Student: The target is a bacterial addiction module killer protein: MEISFEKDYLRELFYEGKTSDRHHRYQPEIVKRYIRVINILESVEKPVDLFRFRSLHYEKLIGDKVGLESVRVNKQYRVEFKSQPSGEITICRIIDLSNHYK

The starting minibinder has 75 residues: QAERRSRRRRRLNEAIKELIKRLLRLERRGDFEAFEQAFFDELDRLMDGGFNPEEMREFAKRLRELLREEDRRRQ

This is the structural model for those sequences.
Amino acid sequence: MEISFEKDYLRELFYEGKTSDRHHRYQPEIVKRYIRVINILESVEKPVDLFRFRSLHYEKLIGDKVGLESVRVNKQYRVEFKSQPSGEITICRIIDLSNHYK
Amino acid sequence: QAERRSRRRRRLNEAIKELIKRLLRLERRGDFEAFEQAFFDELDRLMDGGFNPEEMREFAKRLRELLREEDRRRQ
């Protein structure tokens, strides 16, 4: 999917491997896994393709987060995103790298 | 520097072609665990091999395009 980053810290983590945002400091291992997940999201055509990656645990969120989608980075962290078809491509807006346990 | 960038692009293109052949074989066998592992291993290998984020996005876009073409051929 065509990746866009909604927040500066998400873009910085991907391109720089770190961020100046003190509220979003992650261990280097988590940052590496985040980057891998972003590359996988870019490599697939549409969200249904993510079911091929069982370790990602792709799901559509419910309740207060209805309209968001997620894939796991590890047991503690997930990437939250919105996918939207736009002609022949799907746009994937990266929304947050959040704690899976809230 | 142009020659080195051209060599790196050829290496990426070769990696894409080999990965697609592997992924299609594993998918045909129904070995989804090996399919996922092959995908992760190749991404990790390229990242550890010093390919920068822009090169990794190019790899991902090219892989997506070729998998899409292969899905169309199987229709």
């Amino acid at each position: 999917m065509e990746i866009s980053f909604e927040k500066d810290y998400l873009r910085e983590l991907f391109y720089e491997g770190k961020t100046s945002d003190r509220h979003h400091r992650y261990q280097p291992e988590i940052v590496k896994r985040y980057i891998r997940v972003i590359n996988i999201l870019e490599s697939v055509e549409k969200p249904v393709d993510l079911f091929r990656f069982r370790s990602l645990h792709y799901e559509k969120l419910i309740g207060d987060k209805v309209g968001l989608e997620s894939v796991r980075v590890n047991k503690q962290y997930r990437v939250e995103f919105k996918s939207q078809p736009s002609g022949e491509i799907t746009i994937c807006r990266i929304i947050d790298l959040s704690n899976h346990y809230k | 520097q142009a020659e080195r960038r051209s060599r790196r692009r050829r290496r990426l293109n070769e990696a894409i072609k080999e990965l697609i052949k592997r992924l299609l074989r594993l998918e045909r066998r129904g070995d989804f665990e090996a399919f996922e592992q092959a995908f992760f291993d190749e991404l990790d290998r390229l990242m550890d091999g010093g390919f920068n984020p822009e090169e990794m996005r190019e790899f991902a876009k090219r892989l997506r395009e070729l998998l899409r073409e292969e899905d169309r051929r199987r229709q």

Where do they meet?

Tutor: Binder helix 2 covers a nonpolar patch around target Ile40 and Phe53, flanked by basic residues. Helix 3 faces the target's acidic Glu2, Glu42 and Glu45. All structures and outcomes here are a model's predictions, plausible but unverified by experiment.

Student: What happens with Phe39Tyr and Ala60Arg?

Tutor: Phe39, in helix 2, touches target Ser43 and Phe53; Ala60, in helix 3, touches target Glu42 and Ser43. The mutant is predicted to bind far worse. It has no reliable placement, perhaps because either larger side chain crowds the interface.

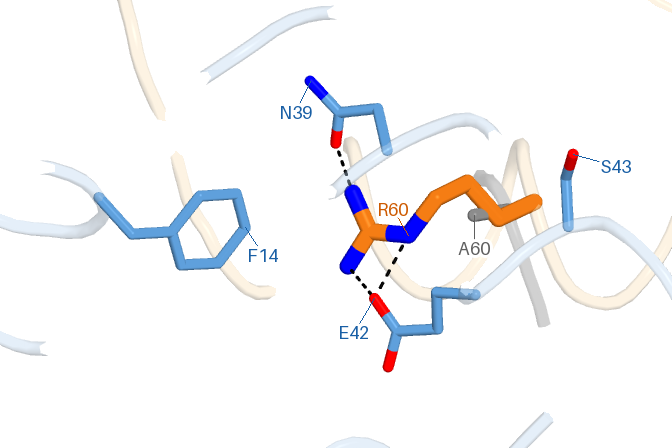
Ala60Arg near target Glu42 and Ser43, with the old side chain gray, the new orange and target residues blue. Each close-up shows one of several predicted models, with close polar atoms joined by dashes; only those that persist from model to model count as bonds in the text.

Student: And Arg57Ser?

Tutor: In helix 3, Arg57 forms a salt bridge with target Glu42, rests against Phe14, and hydrogen-bonds to Tyr15 and the Ile3 backbone. Predicted binding hardly changes, so the parent stays. Serine hydrogen-bonds to target Glu42, which may partly compensate.

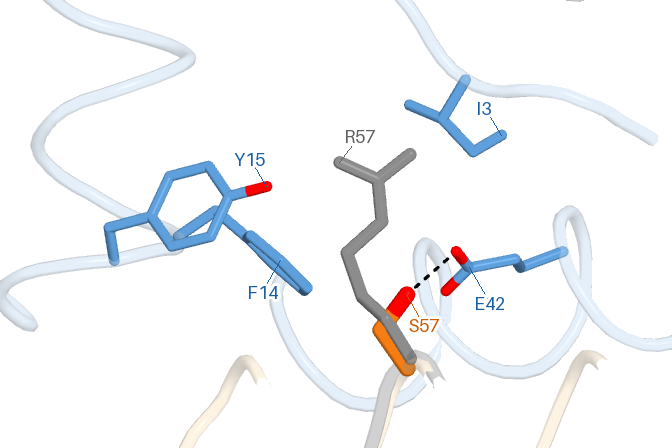
Arg57Ser with target Ile3, Phe14, Tyr15 and Glu42.

Student: What about Phe39Arg, at the contact with target Ser43 and Phe53?

Tutor: The calculation strongly disfavors it and finds no convincing complex. Burying a charge against that largely nonpolar patch is probably costly.

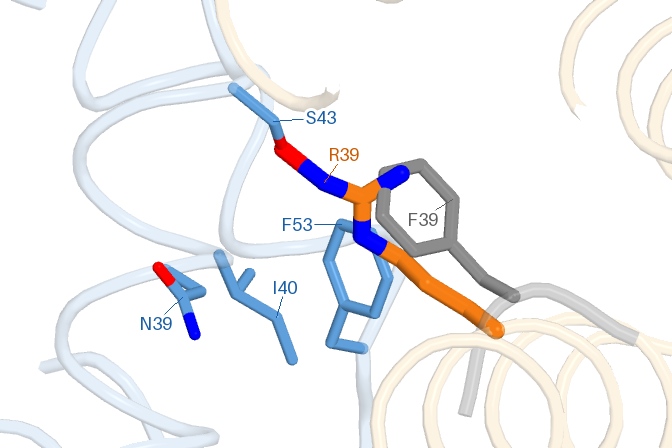
Phe39Arg near target Ile40, Ser43 and Phe53.

Student: How does Leu43Ile fare?

Tutor: Leu43, in helix 2, lies against target Arg36, Asn39 and Ile40. This mutant is predicted to bind better and becomes the parent. Isoleucine has the same neighbors, so contacts don't explain the gain; branching nearer the backbone may fit more snugly.

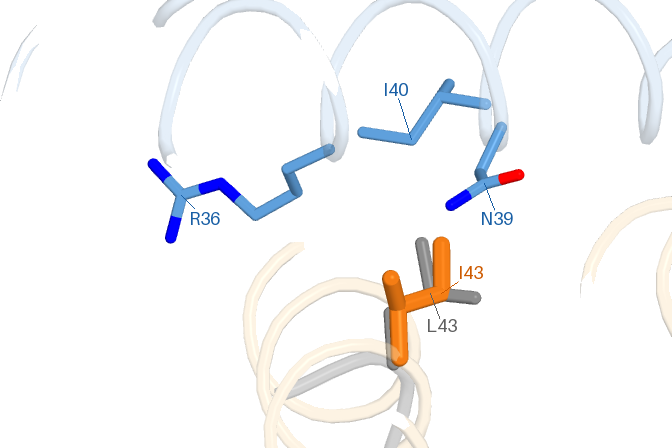
Leu43Ile with target Arg36, Asn39 and Ile40.

Student: And Phe39Ile, Asp48Glu and Ala60Val together?

Tutor: Phe39 and Ala60 flank target Ser43, while Asp48 pairs with target Lys32. The calculation has no real preference, so the parent stays. Ile39 keeps target Phe53, Val60 adds target Asn39, and Glu48 loses the salt bridge. Gains and losses may cancel.

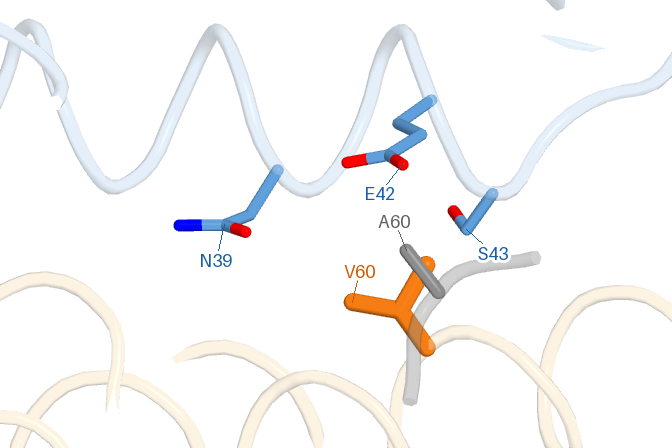
Ala60Val beside target Asn39, Glu42 and Ser43.

Student: What do Phe35Tyr and Arg68Lys do?

Tutor: Phe35, in helix 2, leans on target Arg52; Arg68, in helix 3, forms a salt bridge with target Glu45. The pair is favored by the calculation and carried forward. Tyrosine hydrogen-bonds to target Arg52, while lysine simply rests against Glu45. The added hydroxyl may help, but neither substitution is isolated.

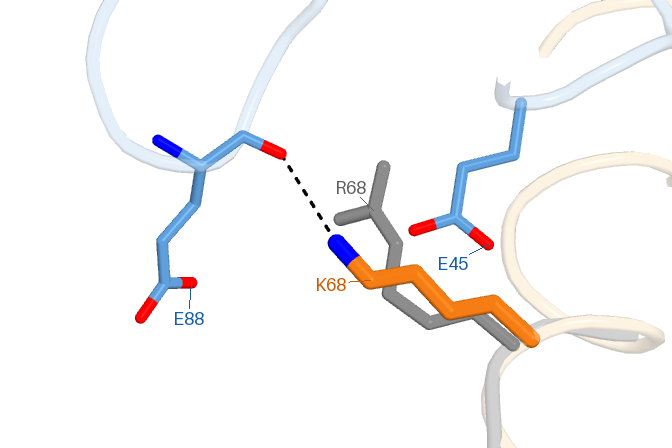
Arg68Lys near target Glu45 and Glu88.

Student: How about Phe40Trp, Leu63Met and Arg64Gln?

Tutor: Phe40 sits against target Ile40, Phe53 and Leu56, and Leu63 grazes target Ser43. Arg64 pairs with target Glu2 and hydrogen-bonds to the backbone of Met1 and Glu42. Predicted binding is far worse. The binder shifts: Trp40 meets target Arg33, Ser55 and Leu56, while Met63 and Gln64 reach target Phe53. The bulkier ring or the loss of arginine's bonds could be responsible.

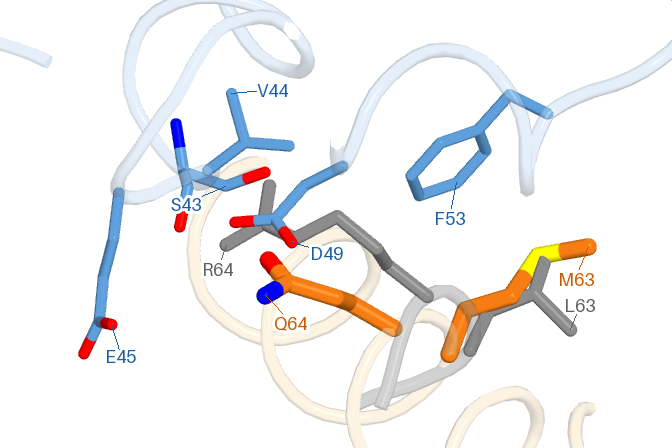
Arg64Gln and Leu63Met near target Val44, Asp49 and Phe53, with the old binder laid onto the new pose.

Student: And Phe39Leu, Lys61Arg and Leu63Val?

Tutor: In the parent, Phe39 touches target Ile40, Ser43 and Phe53, Lys61 pairs with target Glu2, and Leu63 skims target Ser43. The calculation favors this mutant, making it the new parent. Arg61 bridges both target Glu2 and Glu42, Leu39 keeps only target Phe53, and Val63 remains peripheral. Arginine's broad charged group plausibly suits the clustered acids, though the credit can't be divided.

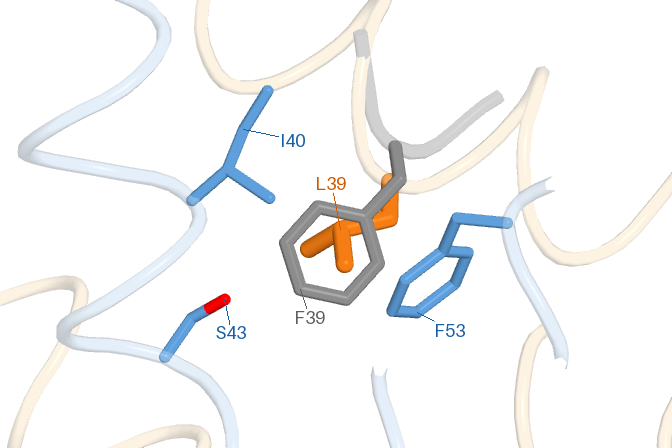
Phe39Leu with target Ile40, Ser43 and Phe53.

Student: What of Leu39Thr, Pro53Arg and Asp71Arg?

Tutor: Leu39 meets target Phe53; in helix 3, Pro53 touches target Phe14 and Tyr15, and Asp71 lies near the target's like-charged Glu45. Binding is predicted to be similar, and the parent stays. Thr39 keeps its neighbor, and Arg53 adds target Ile35 and a hydrogen bond to the Phe14 backbone. Arg71 approaches target Arg52, perhaps trading one repulsion for another.

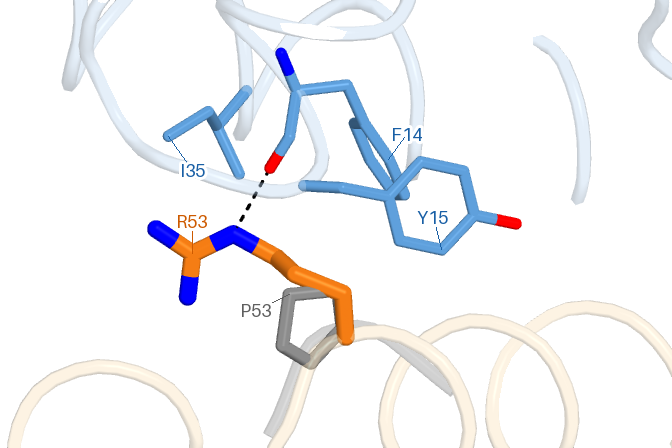
Pro53Arg beside target Phe14, Tyr15 and Ile35.

Student: What does Arg64Trp do alone?

Tutor: Besides its polar bonds, Arg64 lies along target Met1, Ser43, Val44 and Glu45. The substitution is heavily disfavored by the calculation, leaving no dependable pose. A rigid, neutral ring presumably cannot replace arginine's salt bridge and backbone hydrogen bonds.

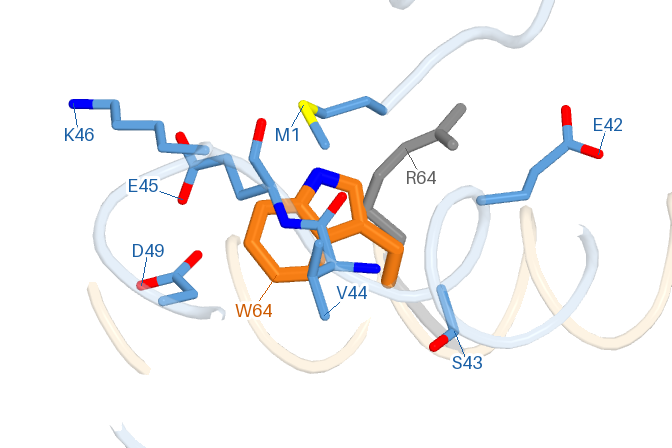
Arg64Trp laid onto the parent's pose, near target Met1, Glu42 and Glu45.

Student: And Glu33Gly, Phe40Ile and Pro53Arg?

Tutor: Glu33, in helix 2, has no lasting target contact. Phe40 touches target Arg36, Ile40, Phe53 and Leu56, and Pro53 meets target Phe14 and Tyr15. The prediction is about level, so nothing is kept. The new isoleucine retains only target Arg36, and glycine adds no contact. Arg53 again bonds to target Phe14's backbone, possibly offsetting the lost packing.

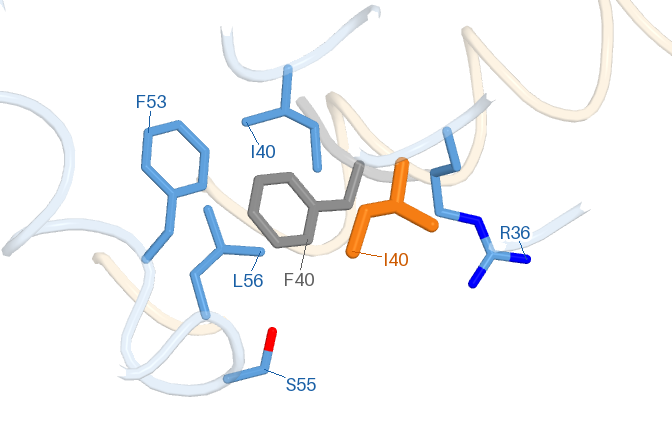
Phe40Ile with target Arg36, Ile40, Phe53 and Leu56.

Student: What about Phe40Trp, Arg57Tyr and Arg61Leu?

Tutor: Phe40 covers the nonpolar patch, and both arginines pair with target Glu2 and Glu42. This mutant is predicted to bind much worse and cannot be placed with confidence. Removing two positive charges facing acids is a likely cause, although tryptophan may also crowd the patch.

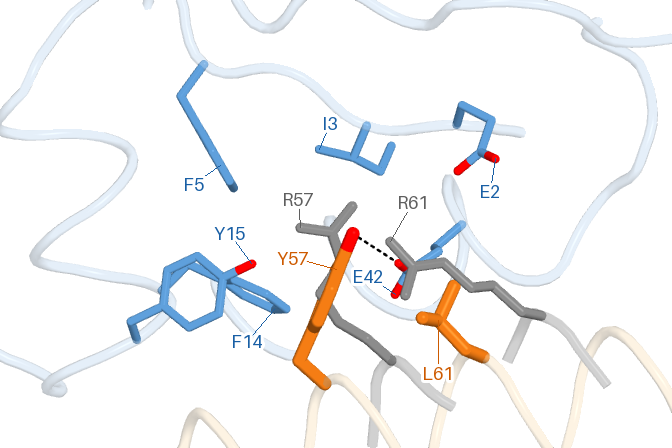
Arg57Tyr and Arg61Leu near target Glu2, Tyr15 and Glu42.

Student: And Glu18Arg?

Tutor: Glu18, in helix 1, has no stable partner on the target. The calculation is indifferent, and the parent stays. Arginine finds no partner either, probably being too distant, though elsewhere binder Arg72 gains a salt bridge with target Glu88.

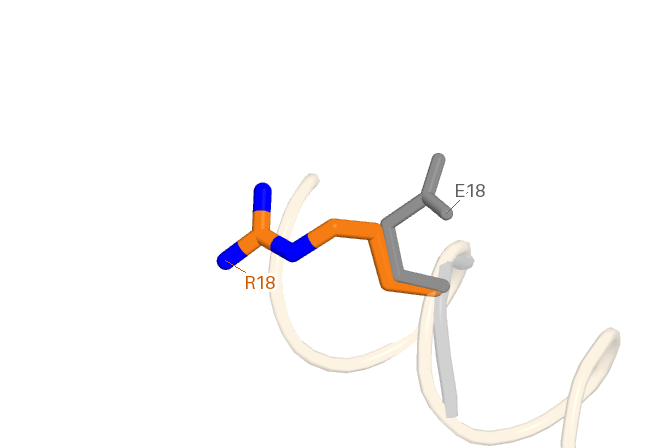
Glu18Arg, with no target residue close enough to draw.

Student: How do Glu33Gly and Asp71Arg fare together?

Tutor: Glu33 lacks a steady partner, and Asp71 sits near target Glu45. Predicted binding is essentially unchanged, so neither is kept. Gly33 stays out of contact. Arg71 pairs with target Glu45, but repulsion from target Arg52 may cancel the benefit.

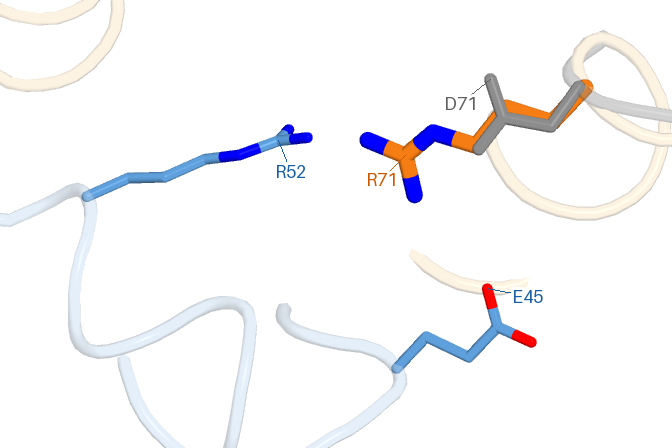
Asp71Arg with target Glu45 and Arg52.

Student: What happens with Met56Leu, Arg61Leu and Arg64Ser?

Tutor: Along helix 3, Met56 touches target Asn39, and both arginines engage target Glu2 and Glu42. The calculation strongly disfavors the combination. No trustworthy complex emerges, probably because leucine and serine cannot supply the arginines' charge and reach, though Met56Leu may contribute.

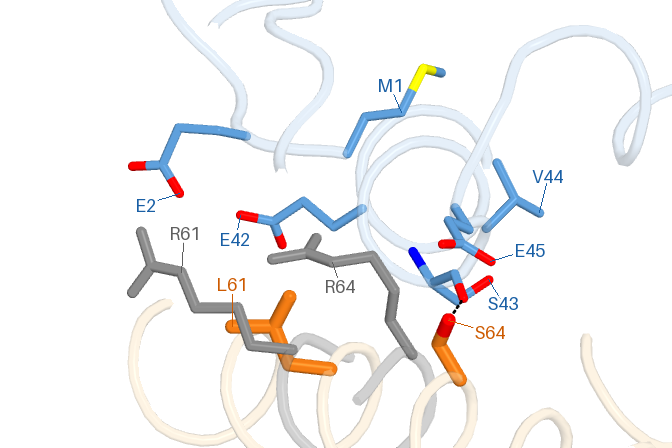
Arg64Ser and Arg61Leu near target Met1, Glu2 and Glu42.

Student: And Phe40Ile, Met47Ile and Met56Gln?

Tutor: Phe40 spans the nonpolar patch, Met47 touches target Ile35 and Arg36, and Met56 meets target Asn39. The mutant is predicted to bind about as well as the parent, which stays. Binder Ile40 loses target Phe53 and Leu56, but Ile47 adds target Lys32 and Gln56 hydrogen-bonds to target Asn39, perhaps making up the difference.

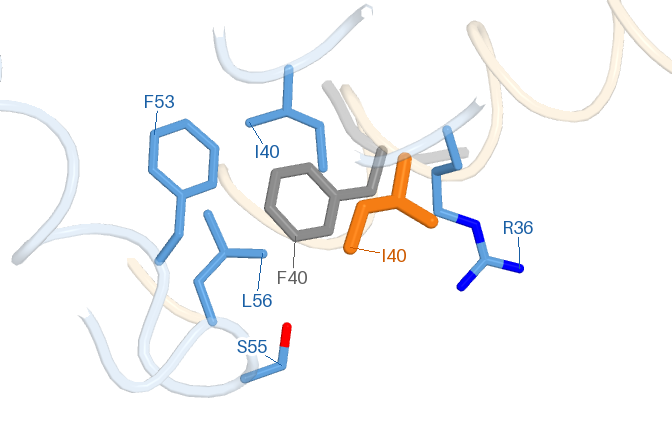
Phe40Ile near target Arg36, Ile40, Phe53 and Leu56.

Student: Which design comes out best overall?

Tutor: The one carrying Phe35Tyr, Phe39Leu, Leu43Ile, Lys61Arg, Leu63Val and Arg68Lys. It is predicted to bind far better than the start, with a confidently modelled interface: QAERRSRRRRRLNEAIKELIKRLLRLERRGDFEAYEQALFDEIDRLMDGGFNPEEMREFARRVRELLKEEDRRRQ

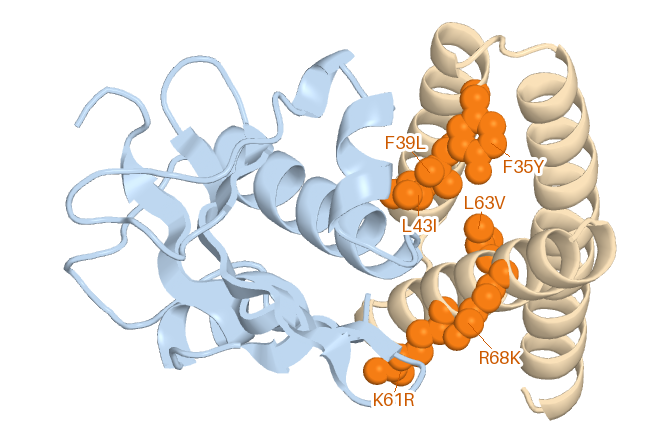
The final complex, with the target pale blue, the binder pale orange and substituted side chains as orange spheres.

Student: So what does this target want from a binder?

Tutor: The predictions favor positive charge on helix 3 facing target Glu2 and Glu42: Arg64, with its backbone hydrogen bonds, supported by Arg61. Binder position 57 tolerates serine despite arginine's many contacts.

On helix 2, they favor nonpolar packing around target Ile40 and Phe53, using Leu39, Phe40 and Ile43, the only substitution favored on its own. Tyr35 belongs to a favored pair, and smaller residues at 39 and 40 are tolerated in combinations. Around this core, binder Glu27, Asp44 and Asp48 pair with target Arg52, Arg36 and Lys32, respectively.

The predictions argue against arginine at binder position 39 and tryptophan at 64. From combined substitutions only, they also discourage tryptophan at 40, Tyr39 with Arg60, and stripping several arginines from helix 3.